# Designing an antibody against PurS

How can an antibody cover a patch of leucine, valine, isoleucine and proline while satisfying the polar groups scattered through it? Burying hydrocarbon is favorable, but an amide, carboxylate or backbone group that loses its water needs a new partner. This is the problem posed by a site, made largely of loops, on the bacterial phosphoribosylformylglycinamidine synthase subunit PurS.

Target sequence: MKAYVYVSLKKSVLDPQGKTIHGALNKMGYKGLADVRQGKYFEIQLDGLNHDQAKAEVERAAKEVLTNPVIEEYRYSIEE

Starting antibody Fv: VH: QVQLVQSGAEVKKPGASVKVSCKASGYTFTDSYIHWVRQAPGQGLEWVGWIAASTPKAFYAQKFRGRVTMTRDTSISTAYMELSRLRSDDTAVYYCARFEVIDYYPVLDYWGRGTLVTVSS VL: QAVLTQPPSVSGAPGQRVTISCTGSSSIPADALIIHWYQQLPGTAPKLLIYGNNKRPSGVPDRFSGSKSGTSASLAITGLQAEDEADYYCQSYDYDLQIVVFGGGTQLTVL

Computed backbone of the complex, before any changes:
Amino acid sequence: MKAYVYVSLKKSVLDPQGKTIHGALNKMGYKGLADVRQGKYFEIQLDGLNHDQAKAEVERAAKEVLTNPVIEEYRYSIEE
Amino acid sequence: QVQLVQSGAEVKKPGASVKVSCKASGYTFTDSYIHWVRQAPGQGLEWVGWIAASTPKAFYAQKFRGRVTMTRDTSISTAYMELSRLRSDDTAVYYCARFEVIDYYPVLDYWGRGTLVTVSS
Amino acid sequence: QAVLTQPPSVSGAPGQRVTISCTGSSSIPADALIIHWYQQLPGTAPKLLIYGNNKRPSGVPDRFSGSKSGTSASLAITGLQAEDEADYYCQSYDYDLQIVVFGGGTQLTVL
Repeated sequence: MKAYVYVSLKKSVLDPQGKTIHGALNKMGYKGLADVRQGKYFEIQLDGLNHDQAKAEVERAAKEVLTNPVIEEYRYSIEE
Repeated sequence: QVQLVQSGAEVKKPGASVKVSCKASGYTFTDSYIHWVRQAPGQGLEWVGWIAASTPKAFYAQKFRGRVTMTRDTSISTAYMELSRLRSDDTAVYYCARFEVIDYYPVLDYWGRGTLVTVSS
Repeated sequence: QAVLTQPPSVSGAPGQRVTISCTGSSSIPADALIIHWYQQLPGTAPKLLIYGNNKRPSGVPDRFSGSKSGTSASLAITGLQAEDEADYYCQSYDYDLQIVVFGGGTQLTVL
């Protein structure tokens, strides 16, 4: 069982690195790219947990360790 | 009105430890991080680290790793910074500051008055 | 790691305009550098003065202004007053490392 935790800056927070990438893509002639935002994700191998236990542990890890809730948000998925 | 009230001045000998407190009021303590910044006499600002208020998660500047511990007590909205194995060059004013997002920008928007820690033999 | 460089001191006469520079190291992409400014009056804690390069918090007089061009930021003070005599720090936030970086500070003397 594997989990993916996706972490990005909140939309209410400026993403300077995404802004830099967006500017570069526009200068290179890419069209229709209204915005670019950068994020990260974590792959977590899960052993010895049922689905509910896995959900609880992944949510706890994401909230307590993997994100800064002042500036970041997360979503996750669990691959059975 | 946001306030960060810090503990009083401390005088310590080399090799001792000091624990500085920072009591928050005027906002939901668990919604923000607390950063610690020090200033030696006549010197500039030096970032020490931060603690998340809602969890025990902390991150320390490389210079202080192994000597600094940051904790909090959410029941009294208080953050703590403990510095061990003190040396004379740890003499400084230690500030706590609230890390918050203002108008899309993360900043240190409110600061405590500082706690003078003097390390002398 | 990012480095922010400020002049150690500047001076000006009452009523004049002064500027304080803050230059990011060449390793910082210009578009990614965001500068905040803090005022530290003698014997007091730093106070947020300018954020997001050029924005003033409530209560900061409009004679204080910020600007940025490339990796160089500037704090301007017009109509200089005796109470502006303070230390001024620029600061950036490193989003990847989630750390705060301060400039060395600039002592403003009002002559």

All structures and outcomes here are computed predictions, with no binding measured. H: and L: mark the antibody's heavy and light chains, and residues without a prefix belong to the target. Numbering is sequential along each chain. Each variant is made from and compared with the baseline, the best design so far.

1. Problem: In CDR-H2, H:K57 rests against V65 and hydrogen-bonds to the backbone of V65 and T67. What does H:K57F do? Solution: It comes out far behind in the prediction, with no reliable placement on the target. Phenylalanine cannot replace lysine's side-chain hydrogen bonds, and in these surroundings it apparently gains too little in exchange.

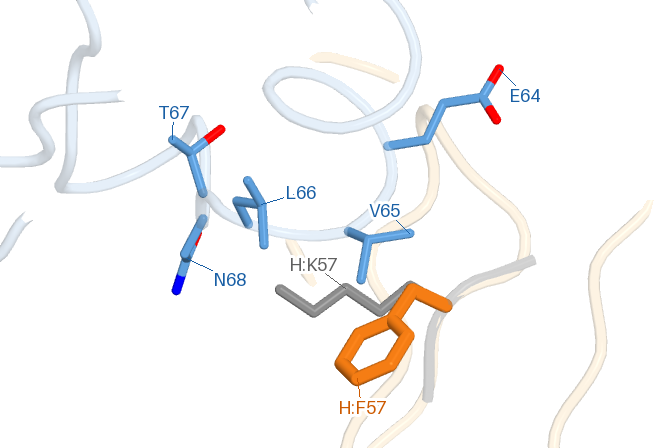
H:K57F is overlaid on the baseline pose near V65 and T67, with the old side chain gray, the new one orange and target residues blue. In every panel, a dashed line is a polar contact in that particular model; the text counts only contacts that most of the models share.

2. Problem: H:Y33 in CDR-H1 lies against N68, P69 and V70, H:T55 in CDR-H2 meets E64, and H:V101 in CDR-H3 meets V13. How does H:Y33S + H:T55L + H:V101W fare? Solution: The calculation strongly disfavors it and leaves the binding geometry uncertain. Tryptophan may be too bulky beside V13, but this variant cannot separate the three effects.

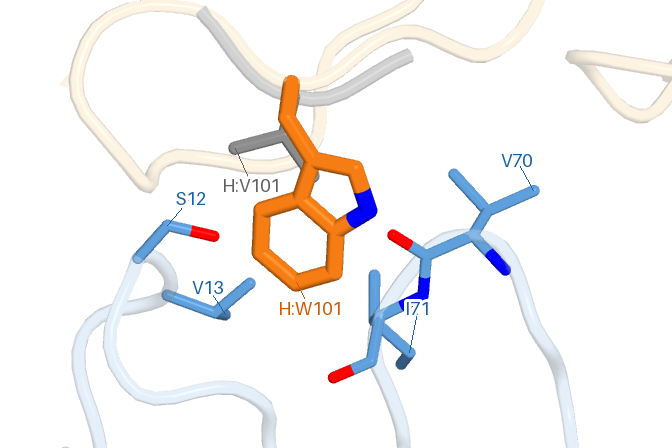
H:V101W is overlaid on the baseline pose near S12, V13, V70 and I71.

3. Problem: H:Y33 covers N68 through V70, L:D31 in CDR-L1 touches T20, and L:Y93 in CDR-L3 touches I71. What follows from H:Y33E + L:D31L + L:Y93Q? Solution: The variant is far inferior by the score, and its contacts cannot be assigned. A charge beside P69 and V70 could be costly, as could losing the ring against I71.

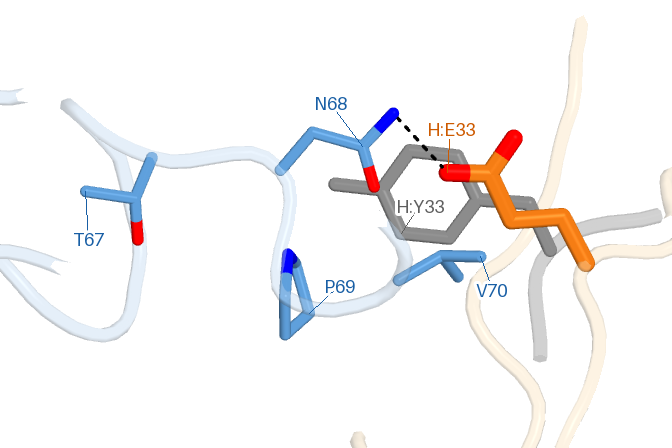
H:Y33E is shown with N68, P69 and V70.

4. Problem: L:Y95 in CDR-L3 sits against the target's L9 and P16. What is the effect of L:Y95I? Solution: It falls far behind in the prediction, without a dependable model of the complex. Hydrophobicity alone seems insufficient, perhaps because branched isoleucine lacks tyrosine's reach and flat face.

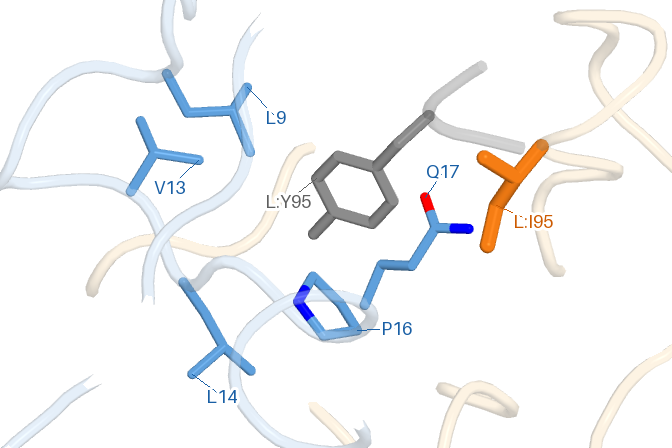
L:Y95I is overlaid on the baseline pose near L9 and P16.

5. Problem: H:Y104 in CDR-H3 leans on S12 and makes a backbone-to-backbone hydrogen bond with L14. What happens with H:Y104G? Solution: The prediction is about level, so the baseline stays. The hydrogen bond survives, while the S12 contact goes, as does one between L:I34 and L14. The backbone appears to do the important work at this position.

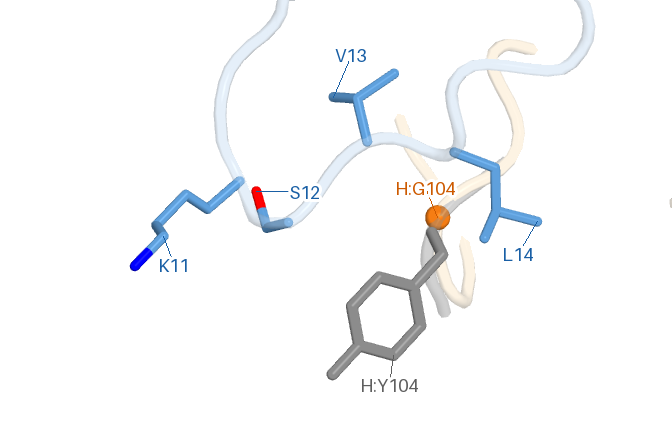
H:Y104G is shown with S12, V13 and L14.

6. Problem: H:S32 in CDR-H1 only grazes V70. How does H:S32M compare? Solution: It is inferior by the score, and no trustworthy arrangement emerges. Serine's marginal contact does not explain the decline.

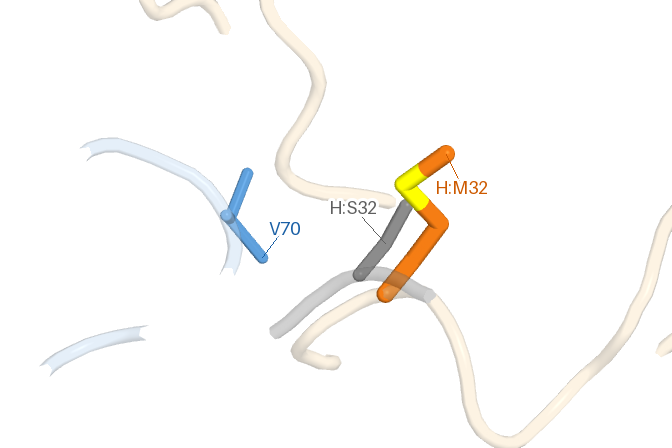
H:S32M is shown beside V70.

7. Problem: H:K57 bonds to the V65 and T67 backbone, L:Y95 contacts L9 and P16, and L:Q98 in CDR-L3 hydrogen-bonds to N68 and E72. Where does H:K57Y + L:Y95M + L:Q98N stand? Solution: It is heavily disfavored by the calculation, with its docking unresolved. Losing lysine's bonds, removing the ring beside P16 and shortening the amide's reach are all possible causes.

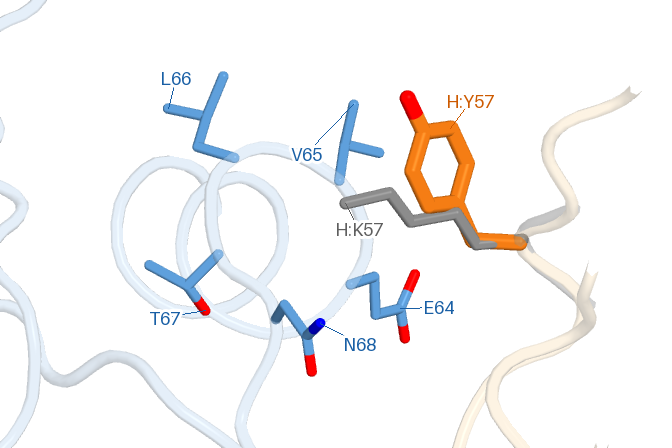
H:K57Y is overlaid on the baseline pose near V65, T67 and N68.

8. Problem: The ring of H:Y33 rests on N68, P69 and V70. What does H:Y33R bring? Solution: The prediction puts it far behind and cannot place it with confidence. Arginine's long, charged side chain is probably hard to bury against proline and valine.

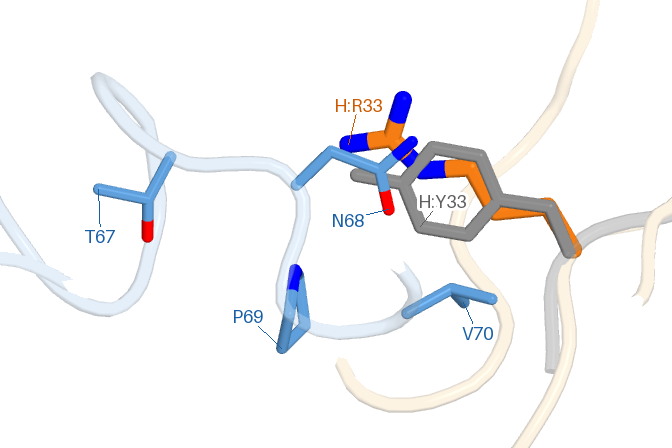
H:Y33R is shown with N68, P69 and V70.

9. Problem: H:S32 brushes V70, while H:Y105 in CDR-H3 and L:I34 in CDR-L1 both contact L14. What comes of H:S32T + H:Y105A + L:I34N? Solution: By the score it is much inferior, and the interface is undetermined. Taking both hydrophobic partners from L14 is a plausible cause, although no mutation is isolated here.

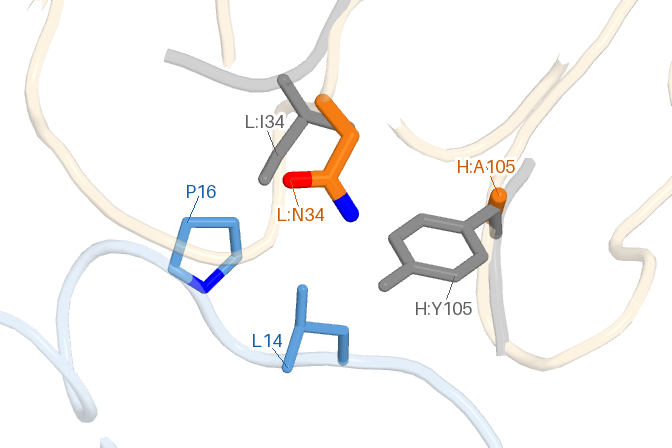
L:I34N and H:Y105A are overlaid on the baseline pose near L14 and P16.

10. Problem: H:Y33 spans N68 through V70, H:E100 in CDR-H3 just reaches V70, and H:V101 meets V13. How does H:Y33D + H:E100N + H:V101T perform? Solution: It is strongly disfavored by the calculation, which settles on no clear pose. Aspartate and threonine bring polarity to largely nonpolar contacts, which may contribute, but the individual effects are unknown.

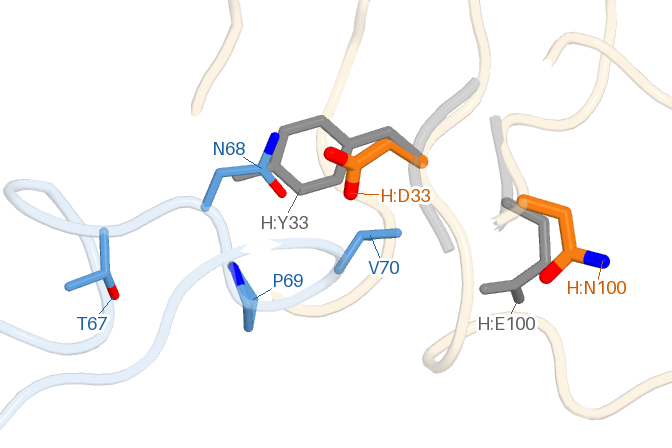
H:Y33D and H:E100N are overlaid on the baseline pose near N68, P69 and V70.

11. Problem: H:F99 in CDR-H3 presses against V70 and I71. What is the result of H:F99M? Solution: This variant comes out far behind in the prediction, and its new contacts are uncertain. A rigid ring likely covers these branched side chains better than flexible methionine can.

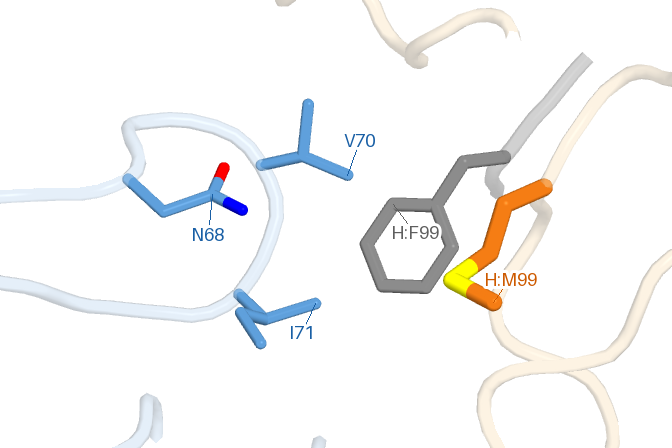
H:F99M is shown with N68, V70 and I71.

12. Problem: H:Y105 lies against L14. What does H:Y105R change? Solution: The calculation disfavors it by a wide margin and yields no convincing complex. Leucine offers nothing to offset a charge, so it probably prefers the aromatic face. The starting design remains the baseline.

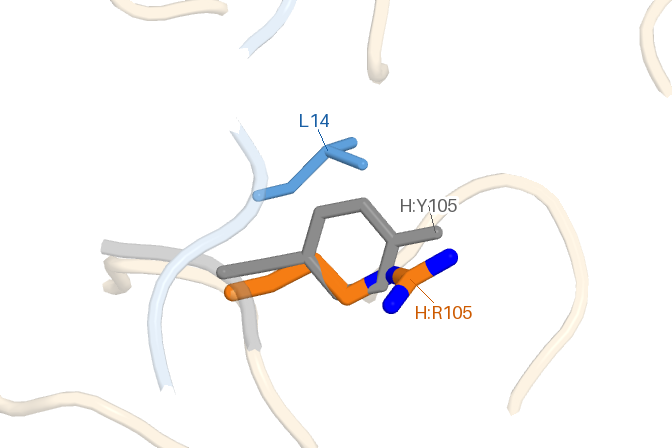
H:Y105R is shown beside L14.

13. Problem: H:Y33 contacts N68, P69 and V70. What does H:Y33S do alone? Solution: It comes out ahead in the prediction and becomes the baseline. Serine merely skims V70, but in CDR-H2, H:W50 now meets N68 and H:A52 meets P69. A small, neutral residue may let this target loop settle against CDR-H2 without the cost of burying a charge. This suggests that the decline in variant 2 involves H:T55L, H:V101W or both.

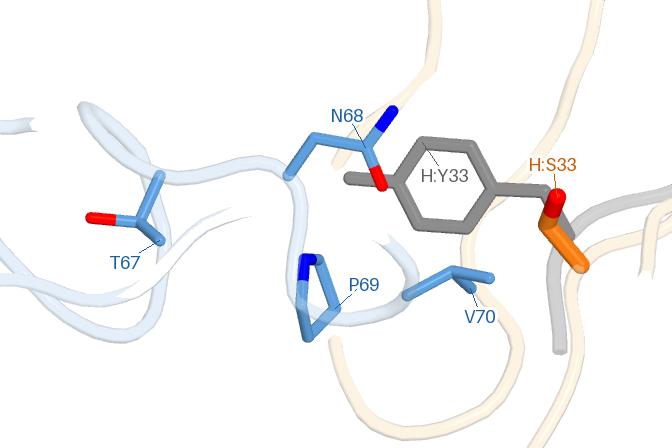
H:Y33S is shown with N68, P69 and V70.

14. Problem: H:Y104 still touches S12 and bonds through its backbone to L14. How does H:Y104G fare with H:S33 in place? Solution: The two designs are roughly tied by the score, and the mutation is not kept. The L14 bond persists, while the S12 contact disappears and H:T55 leaves E64. The ring again seems dispensable.

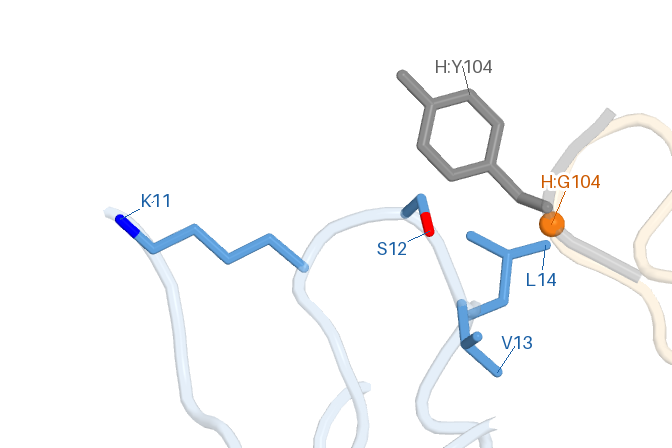
H:Y104G is shown with S12, V13 and L14.

15. Problem: In this baseline H:W50 rests on N68, H:K57 touches V65 and bonds to its backbone, and H:Y104 engages S12 and L14. What about H:W50Q + H:K57F + H:Y104G? Solution: The calculation favors it, and all three mutations join the baseline. H:Q50 hydrogen-bonds to N68. H:F57 lies against V65, T67, N68 and P69 and forms a backbone-to-backbone hydrogen bond with E64. H:G104 keeps the L14 bond, and H:T55 shifts from E64 to P69. Given the contrast with variant 1, the smaller H:S33 and H:Q50 may make room for phenylalanine, though no single mutation can be credited.

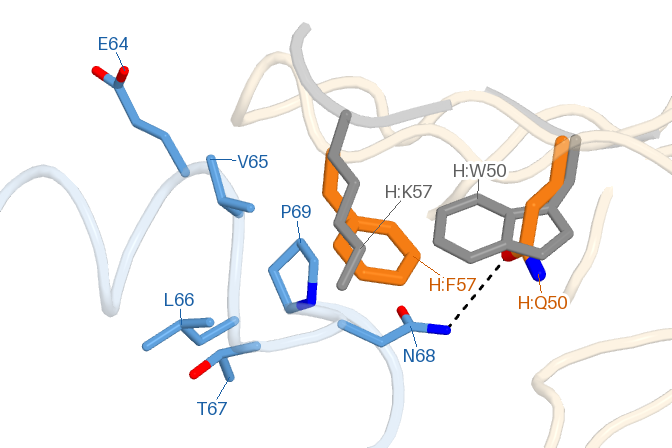
H:K57F and H:W50Q are shown with target residues E64 through P69.

16. Problem: H:S54 in CDR-H2 makes only glancing contact with P69. What does H:S54W do? Solution: It is far inferior by the score and is dropped. Tryptophan does lie against both P69 and V70, so the contacts do not explain the result. Its bulk might disturb the fit of neighboring residues.

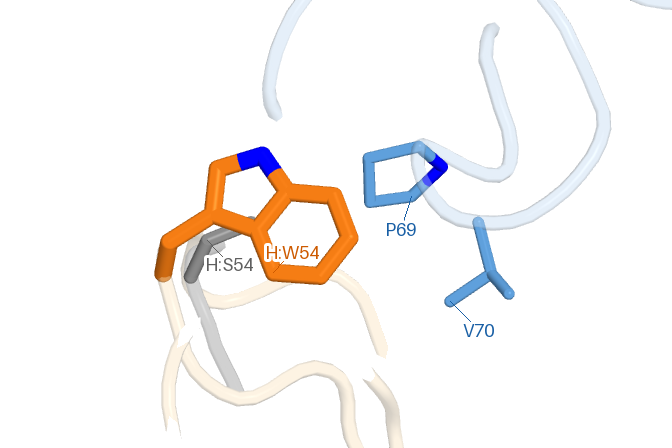
H:S54W is shown with P69 and V70.

17. Problem: H:S32 and H:S33 each brush V70, and H:P106 in CDR-H3 sits against I71. What follows from H:S32R + H:S33E + H:P106A? Solution: It lands far behind in the prediction, with no reliable geometry, and the baseline stays. Charges beside V70 could be responsible, as could the loss of proline's packing and rigidity.

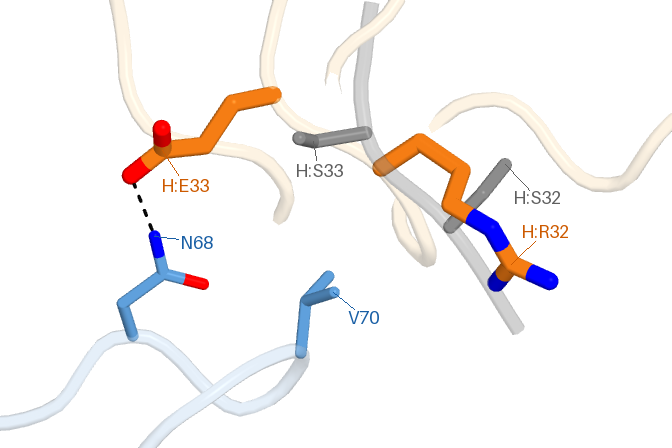
H:S33E and H:S32R are shown with N68 and V70.

The best design overall is variant 15, which carries H:Y33S + H:W50Q + H:K57F + H:Y104G. It comes out far ahead of the start in the prediction, and its interface is modelled with moderate confidence.

Final sequence: VH: QVQLVQSGAEVKKPGASVKVSCKASGYTFTDSSIHWVRQAPGQGLEWVGQIAASTPFAFYAQKFRGRVTMTRDTSISTAYMELSRLRSDDTAVYYCARFEVIDGYPVLDYWGRGTLVTVSS VL: QAVLTQPPSVSGAPGQRVTISCTGSSSIPADALIIHWYQQLPGTAPKLLIYGNNKRPSGVPDRFSGSKSGTSASLAITGLQAEDEADYYCQSYDYDLQIVVFGGGTQLTVL

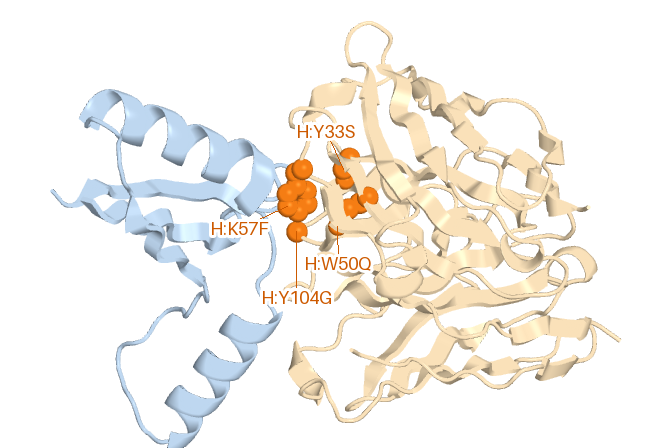
The whole final complex is shown with the target pale blue, the binder pale orange and side chains that differ from the start as orange spheres.

What does this target want from a binder? The predictions favor aromatic rings over its hydrocarbon patches: H:F99 on V70 and I71, H:Y105 on L14, and L:Y95 on L9 and P16. The best design also keeps H:V101 on V13, H:P106 and L:Y93 on I71, and L:Q98 bonded to N68 and E72, although none of these is tested alone. At H:104, the backbone bond to L14 appears to matter more than the side chain.

Around the loop from T67 to V70, the predictions favor a combination of a small, neutral serine at H:33, a glutamine at H:50 that bonds to N68, and a phenylalanine at H:57. They disfavor that same phenylalanine placed alone in the starting design. They also argue against charge at H:33 or H:105, added bulk at H:32 or H:54, and trading the rings at H:99 or L:95 for nonaromatic hydrophobic side chains.